# Redesigning a minibinder for a DUF2283 domain-containing protein

The target is a DUF2283 domain-containing protein: MRMTYDASVDAAYIYVIDHIGAGAVRETHPCEPGGGKGVFNLDFDESGRLLRIEVLGARSILPAEVLNKAEWPSTHAVLGDKR

The starting minibinder: MREYTPEEMLELVDEKLREYKKKHPGARIRKLGEYTFSLDDPKKSVSIRVSKVNGKFKVRIIYIDEDGEEQKTLSSNEARDFLLNEFIPDLERR

The two are predicted to dock like this:
């Protein structure tokens, strides 16, 4: 399991599996603690197994010590005009 | 400048995914939840999610292909403009 956090948009991802393939997520359910300060979006595969949790408003609903240890999200390879 | 409601945003998302599918009949549209749609084309997918955070709606767009994953976070107004003007050509280039 690994966790990413993008402070610029206050979004965290908790990956239960390392790689999510195209079309693997078949169902998603929100969980909204704290009166709308953030949301956990739980992403499940076709068999009902949890793949990933998206956390929006992460500073408000995750402990700071957890966010401080999270990785920066890997972006898709930058498509430069020379590369 | 009137912000879209979550329902209006979801209608725009549905409209744009259907527009893409008309041009790309092999694509499949799925409703993953009340506020999330996806479109799968054999080697790529896009998922669009409307979420409320601190009284404001944000739109998350998540692309997955053979090379990895990319995410965008857009305000309601940014998402409207992106969906209307850029979404389909951007998705076709991927």
């Amino acid at each position: 399991m690994r966790m990413t956090y993008d402070a610029s948009v206050d979004a965290a991802y908790i990956y239960v599996i390392d790689h999510i393939g195209a079309g693997a997520v078949r169902e998603t359910h929100p969980c909204e603690p704290g009166g709308g300060k953030g949301v956990f979006n739980l992403d499940f595969d076709e068999s009902g197994r949890l793949l990933r949790i998206e956390v929006l408003g992460a500073r408000s609903i995750l402990p700071a010590e957890v966010l401080n240890k999270a990785e920066w999200p890997s972006t898709h390879a930058v498509l430069g005009d020379k590369r | 400048m009137r912000e879209y409601t979550p329902e209006e945003m979801l209608e725009l998302v549905d409209e744009k995914l259907r527009e893409y599918k008309k041009k790309h009949p092999g694509a499949r549209i799925r409703k993953l939840g009340e506020y999330t749609f996806s479109l799968d084309d054999p080697k790529k997918s896009v998922s669009i999610r409307v979420s409320k955070v601190n009284g404001k709606f944000k739109v998350r767009i998540i692309y997955i292909d053979e090379d990895g994953e990319e995410q965008k976070t857009l305000s309601s107004n940014e998402a409207r403009d992106f969906l209307l003007n850029e979404f389909i050509p951007d998705l076709e280039r991927r």

All structures and outcomes here are computed predictions of the interface, and none has been tested by experiment.

## Mutant 1: L32M and R60F

The binder's Leu32, in strand 1, rests against target Val25, Arg26 and Glu27 and makes a backbone hydrogen bond with Thr28. Its Arg60, in strand 4, touches target Tyr13 and Leu56, hydrogen-bonding to the former, and forms a salt bridge with Glu54.

The mutant is inferior by the score, so the starting design remains the reference. Met32 keeps only Val25 and Arg26, and Phe60 only Leu56. Either loss of hydrogen bonding could be responsible.

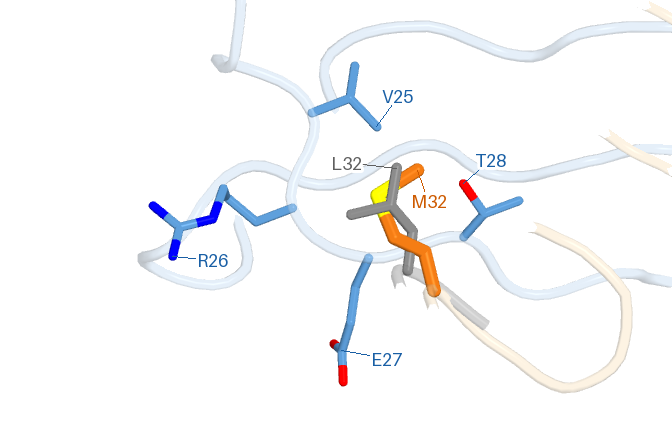
L32M beside target Val25, Arg26, Glu27 and Thr28, with the old side chain gray, the new one orange and the target's residues blue. Only one of the repeated predictions is pictured each time, with dashes for its possible hydrogen bonds; some don't hold up in repeat predictions, and the text doesn't count them.

## Mutant 2: L32F and R49I

Leu32, at the target's Val25 to Thr28 stretch, becomes aromatic. The binder's Arg49, in strand 3, hydrogen-bonds to target Thr28, touches Asn41 and forms salt bridges with Asp43 and Glu54, close to the positive Arg52.

By the score, this pair is far inferior, and no reliable binding pose emerges. A branched hydrocarbon probably suits that polar patch poorly, though the ring may also be at fault.

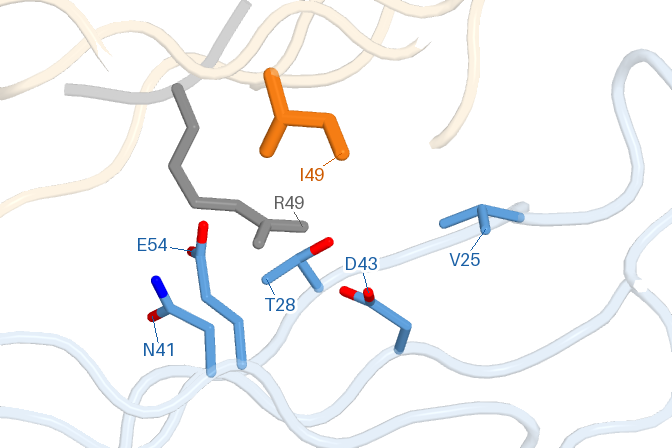
R49I with target Val25, Thr28, Asn41, Asp43 and Glu54.

## Mutant 3: V53L

Binder Val53, in strand 3, leans on target Leu56. The mutant scores about level with the reference and is not kept. Leucine also reaches target Gly38 and Gly57, but the extra contact seems to add little.

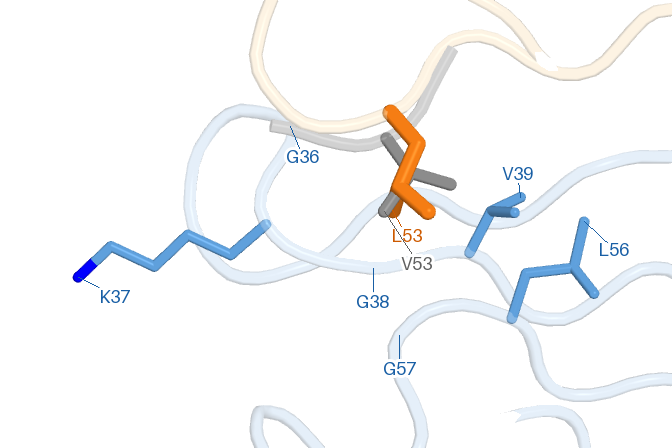
V53L with target Gly36 to Val39, Leu56 and Gly57.

## Mutant 4: K44M and R49L

Both swaps remove a positive charge from binder strand 3. Lys44 only grazes target Ala22, while Arg49 pairs with Asp43 and Glu54.

The score rates the result inferior, and its pose is uncertain. Leucine may crowd the two acids without offering them a partner, although K44M cannot be excluded.

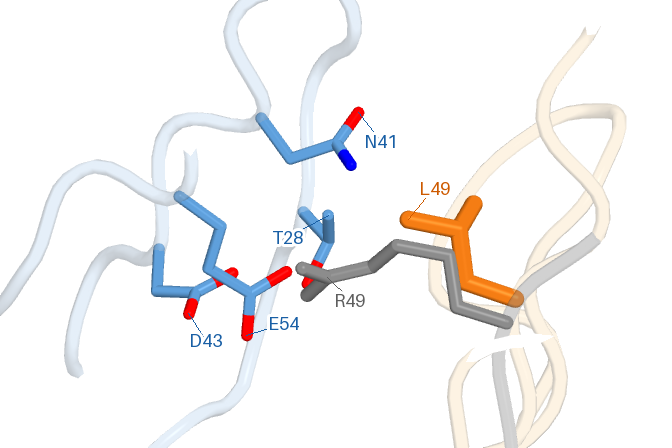
R49L with target Thr28, Asn41, Asp43 and Glu54.

## Mutant 5: R49E and E69T

R49E reverses the binder's charge facing target Asp43 and Glu54. Binder Glu69, in strand 5, lies against and hydrogen-bonds to target Tyr15 and forms a salt bridge with Arg52.

This mutant is far inferior by the score, with no dependable pose. Repulsion between acids and the loss of the Arg52 pairing are both plausible causes.

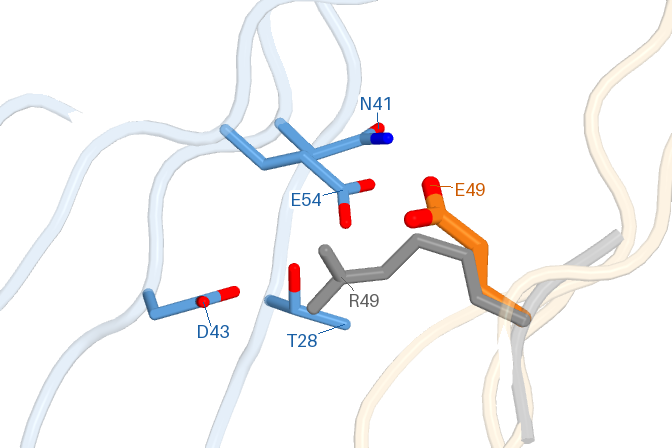
R49E, laid onto the earlier design's pose, with target Thr28, Asn41, Asp43 and Glu54.

## Mutant 6: R30Y and R49H

Binder Arg30, in strand 1, sits against target Arg26 despite their shared charge. Arg49 bridges target Asp43 and Glu54.

The pair proves inferior by the score and cannot be placed confidently. Any relief from repulsion at Arg26 may be outweighed by setting a rigid, mostly neutral histidine among the acids.

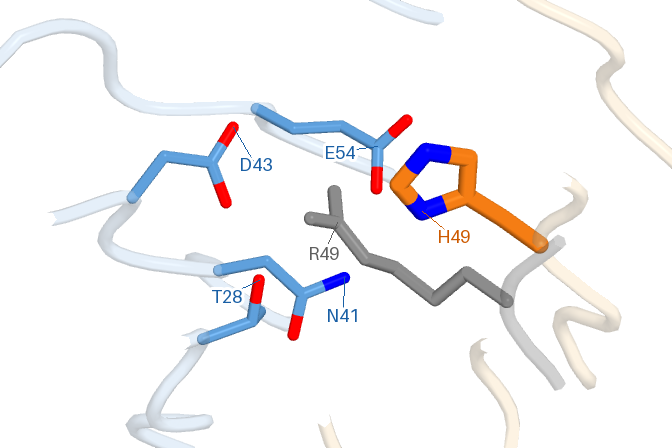
R49H with target Thr28, Asn41, Asp43 and Glu54.

## Mutant 7: L32F and D65A

Binder Leu32 lines target Val25 to Glu27, while Asp65, in strand 4, just brushes target His76.

The outcome is inferior by the score, again without a trustworthy pose. Since Asp65 makes so little contact, suspicion falls on the ring, which might disturb the backbone pairing with Thr28.

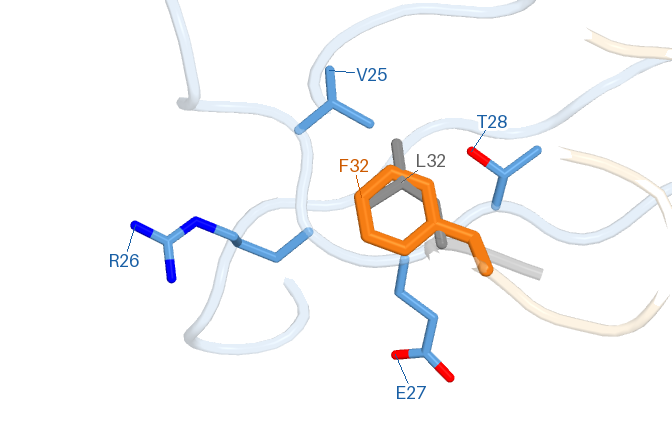
L32F with target Val25, Arg26, Glu27 and Thr28.

## Mutant 8: R49Y and I64M

Tyrosine replaces the binder's salt-bridging Arg49. Binder Ile64, in strand 4, nestles against the target loop of Ile20, Gly21 and Ala22.

The score finds this mutant far inferior, and its placement is unresolved. Tyrosine may be too bulky for the acidic patch, or flexible methionine may fit the loop less well.

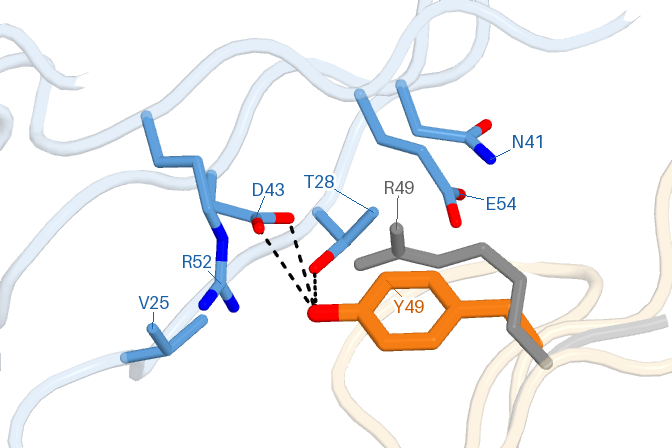
R49Y with target Val25, Thr28, Asn41, Asp43, Arg52 and Glu54.

## Mutant 9: T36N and R49Y

Binder Thr36, in strand 2, touches target Thr28, which also hydrogen-bonds to Arg49.

Changing both is inferior by the score and yields no convincing pose. Two setbacks share Tyr49, which suggests a poor fit, though it is never tested alone.

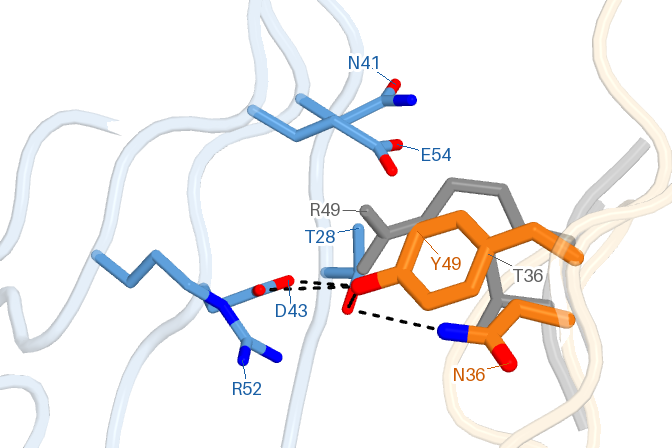
R49Y and T36N with target Thr28, Asn41, Asp43, Arg52 and Glu54.

## Mutant 10: D67W

Asp67, in a binder loop, touches target His76. The score is essentially unchanged, and the reference stands. Tryptophan meets target Lys82 instead, apparently trading one peripheral contact for another.

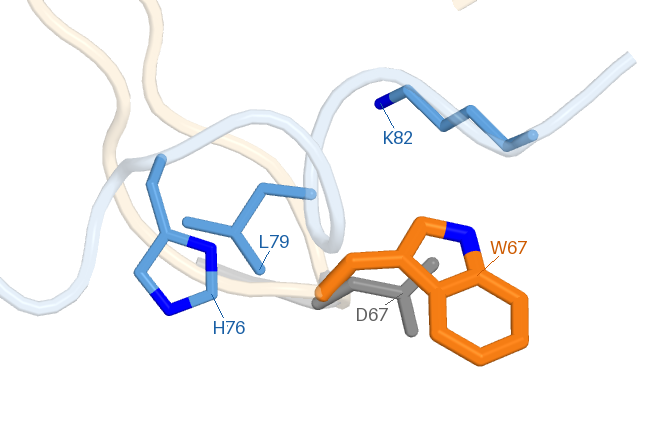
D67W with target His76, Leu79 and Lys82.

## Mutant 11: R49A and Q71H

R49A trims away the binder side chain that pairs with target Asp43 and Glu54. Binder Gln71, in strand 5, lies on target Tyr13 and hydrogen-bonds to Tyr15.

By the score, this mutant is far superior, and it becomes the reference. Ala49 makes no consistent contact, while His71 preserves both tyrosine interactions. Binder Arg60 leaves Tyr13 and gains a salt bridge to Asp43, and Ile62 now touches target Arg52.

Alanine may leave room for Arg60 to serve both acids, which larger replacements might obstruct. Histidine's ring may also sit better on the tyrosines. Neither swap can take the credit alone.

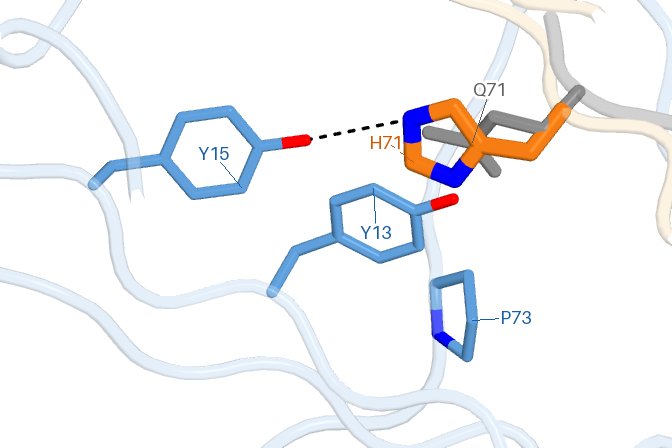
Q71H with target Tyr13, Tyr15 and Pro73.

## Mutant 12: L32Y and I62F

Two aromatics replace binder Leu32, beside target Val25 to Glu27, and Ile62, which touches target Tyr13 and Arg52 from strand 4.

The mutant comes out far inferior by the score and lacks a credible pose. Either ring may be too large, and every aromatic tried at position 32 has accompanied a decline.

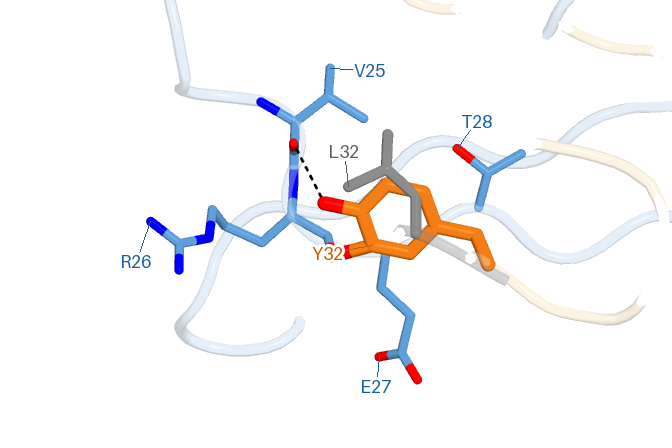
L32Y with target Val25, Arg26, Glu27 and Thr28.

## Mutant 13: E69Q

This swap neutralizes binder Glu69, the partner of target Tyr15 and Arg52, while keeping its shape.

It is far inferior by the score. Gln69 still touches Tyr15 but no longer hydrogen-bonds to it, and the Arg52 salt bridge becomes a plain hydrogen bond. Binder Arg60 also loses target Asp43. With so little else altered, the negative charge appears important.

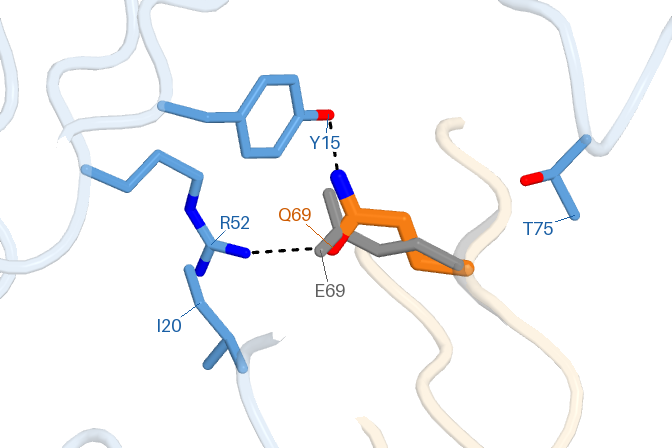
E69Q with target Tyr15, Ile20, Arg52 and Thr75.

## Mutant 14: I62R

Binder Ile62 offers a nonpolar surface to target Tyr13 and Arg52. The score puts the arginine version far below the reference.

Arg62 forms salt bridges with target Asp43 and Glu54, but sits near Arg52 and gives up Tyr13. Binder Arg60 loses Asp43 and Leu56, and Ile64 loses Ile20. The new arginine seems to compete with its neighbor, disturbing more than it adds.

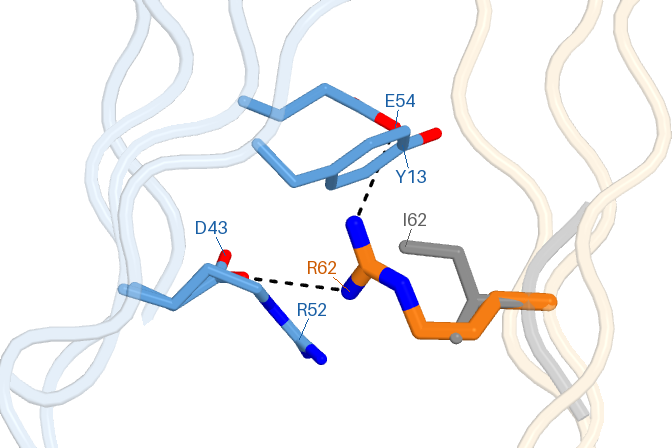
I62R with target Tyr13, Asp43, Arg52 and Glu54.

## Mutant 15: R60T

In the reference, binder Arg60 bridges target Asp43 and Glu54, touches Leu56 and lies near Arg52.

The mutant is superior by the score and is carried forward. Thr60 hydrogen-bonds to Glu54 and still touches Leu56, without bringing a positive charge near Arg52. Its hydroxyl and methyl groups plausibly suit this half-polar spot, whereas the earlier phenylalanine could satisfy only Leu56.

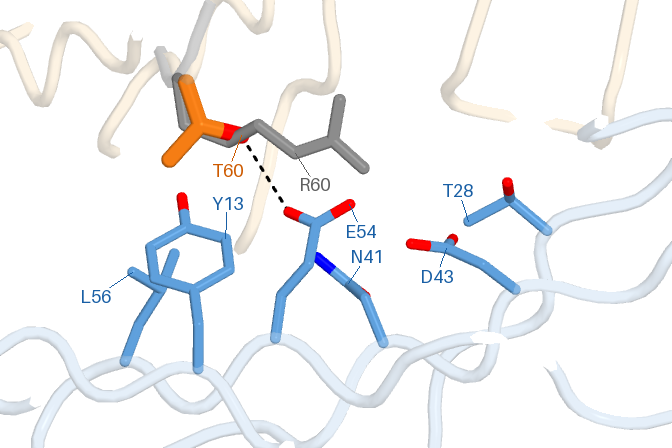
R60T with target Tyr13, Thr28, Asn41, Asp43, Glu54 and Leu56.

## Mutant 16: S51H and I64V

Binder Ser51, in strand 3, hydrogen-bonds to target Asn41, and Ile64 covers Ile20 to Ala22.

The pair is inferior by the score. His51 touches target Val39, Asn41 and Leu56 but loses the hydrogen bond, and Val64 falls short of Ile20. Binder Thr60 also loses its bond to Glu54. Broader contact apparently fails to replace these specific interactions.

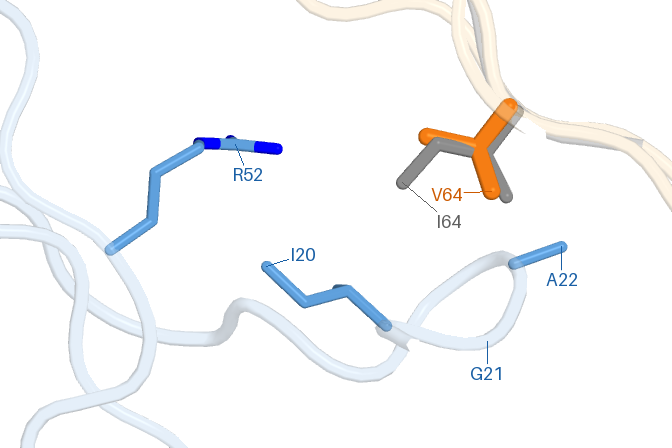
I64V with target Ile20, Gly21, Ala22 and Arg52.

## Mutant 17: F37V and A49R

Binder Phe37, in strand 2, has no lasting contact with the target, and Ala49 only skims target Asn41.

The score judges this mutant superior, making it the reference. Val37 also stays clear of the target, while Arg49 recovers its Thr28 hydrogen bond and its salt bridges to Asp43 and Glu54. With Arg60 gone, it may have the acids to itself. An indirect contribution from Val37 remains possible.

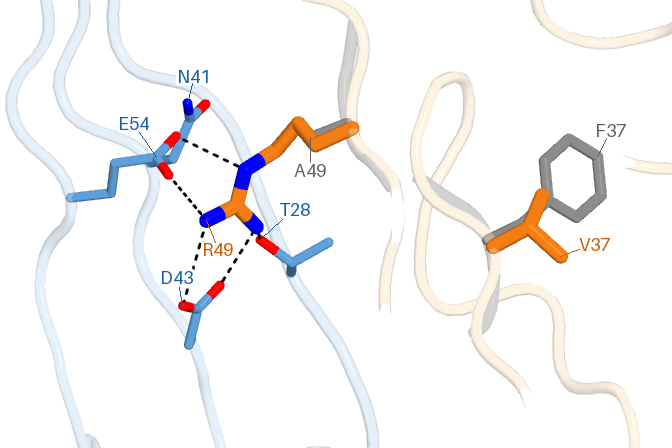
A49R and F37V with target Thr28, Asn41, Asp43 and Glu54.

## Mutant 18: G33Y and V53E

Binder Gly33, in strand 1, scarcely meets target Thr28, and Val53 rests on Leu56.

By the score the result is far inferior, with no settled pose. A charge against Leu56 is probably unfavorable, and tyrosine may crowd the paired strands.

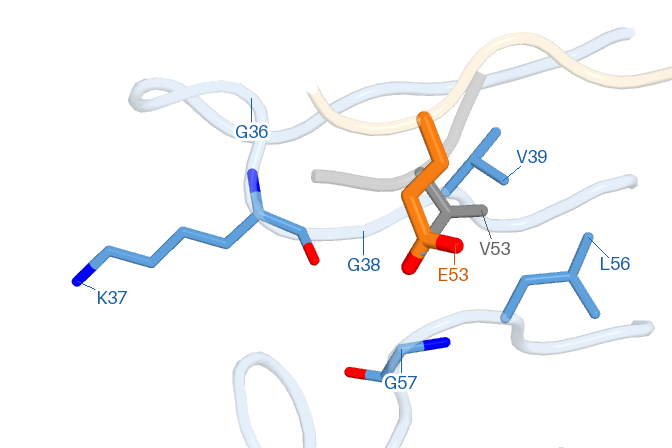
V53E with target Gly36 to Val39, Leu56 and Gly57.

## Mutant 19: T73S

Binder Thr73, in strand 5, touches target Val9. The mutant roughly ties with the reference and is not adopted. Serine keeps the contact, so the methyl group seems dispensable.

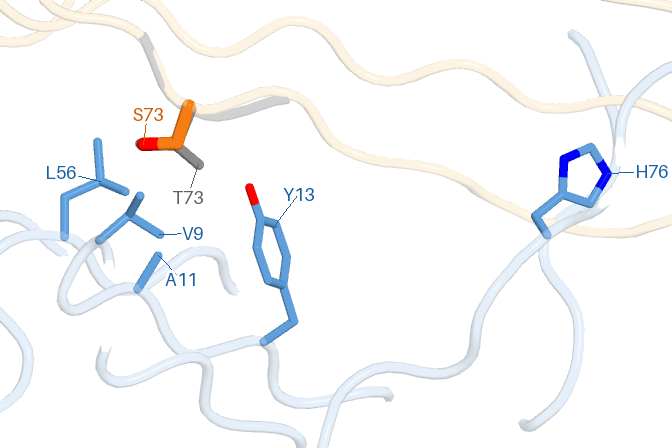
T73S with target Val9, Ala11, Tyr13, Leu56 and His76.

## What this target wants

The best design is mutant 17, far superior to the start by the score and with a confidently predicted interface. It carries F37V, R60T and Q71H, with Arg49 restored.

Its sequence: MREYTPEEMLELVDEKLREYKKKHPGARIRKLGEYTVSLDDPKKSVSIRVSKVNGKFKVTIIYIDEDGEEHKTLSSNEARDFLLNEFIPDLERR

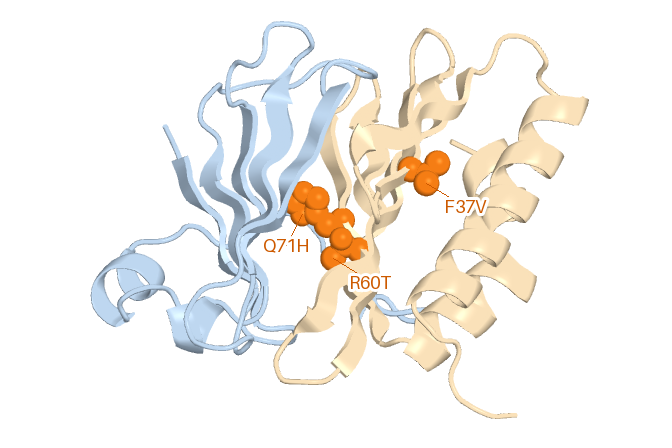
The final complex, with the target pale blue, the binder pale orange and the side chains that differ from the start as orange spheres.

The predictions favor a negative charge at binder position 69, facing target Arg52 and Tyr15, and a single arginine serving target Asp43 and Glu54. The best arrangement has that arginine at 49, a small, polar threonine at 60 and a nonpolar isoleucine at 62. Histidine at 71 fits the target's two tyrosines, though it is never tested alone.

Around this center, the favored designs keep Leu32 along the target strand at Thr28, Ser51 bonded to Asn41, Ile64 against the Ile20 loop, and valine or leucine at 53 against Leu56. Positions 67 and 73 tolerate the swaps tried.

The predictions argue against neutralizing Glu69 or putting arginine at 62. Less firmly, because the swaps come in pairs, they disfavor rings at 32, 33 and 62, bulky neutral or acidic residues at 49, and a charge at 53.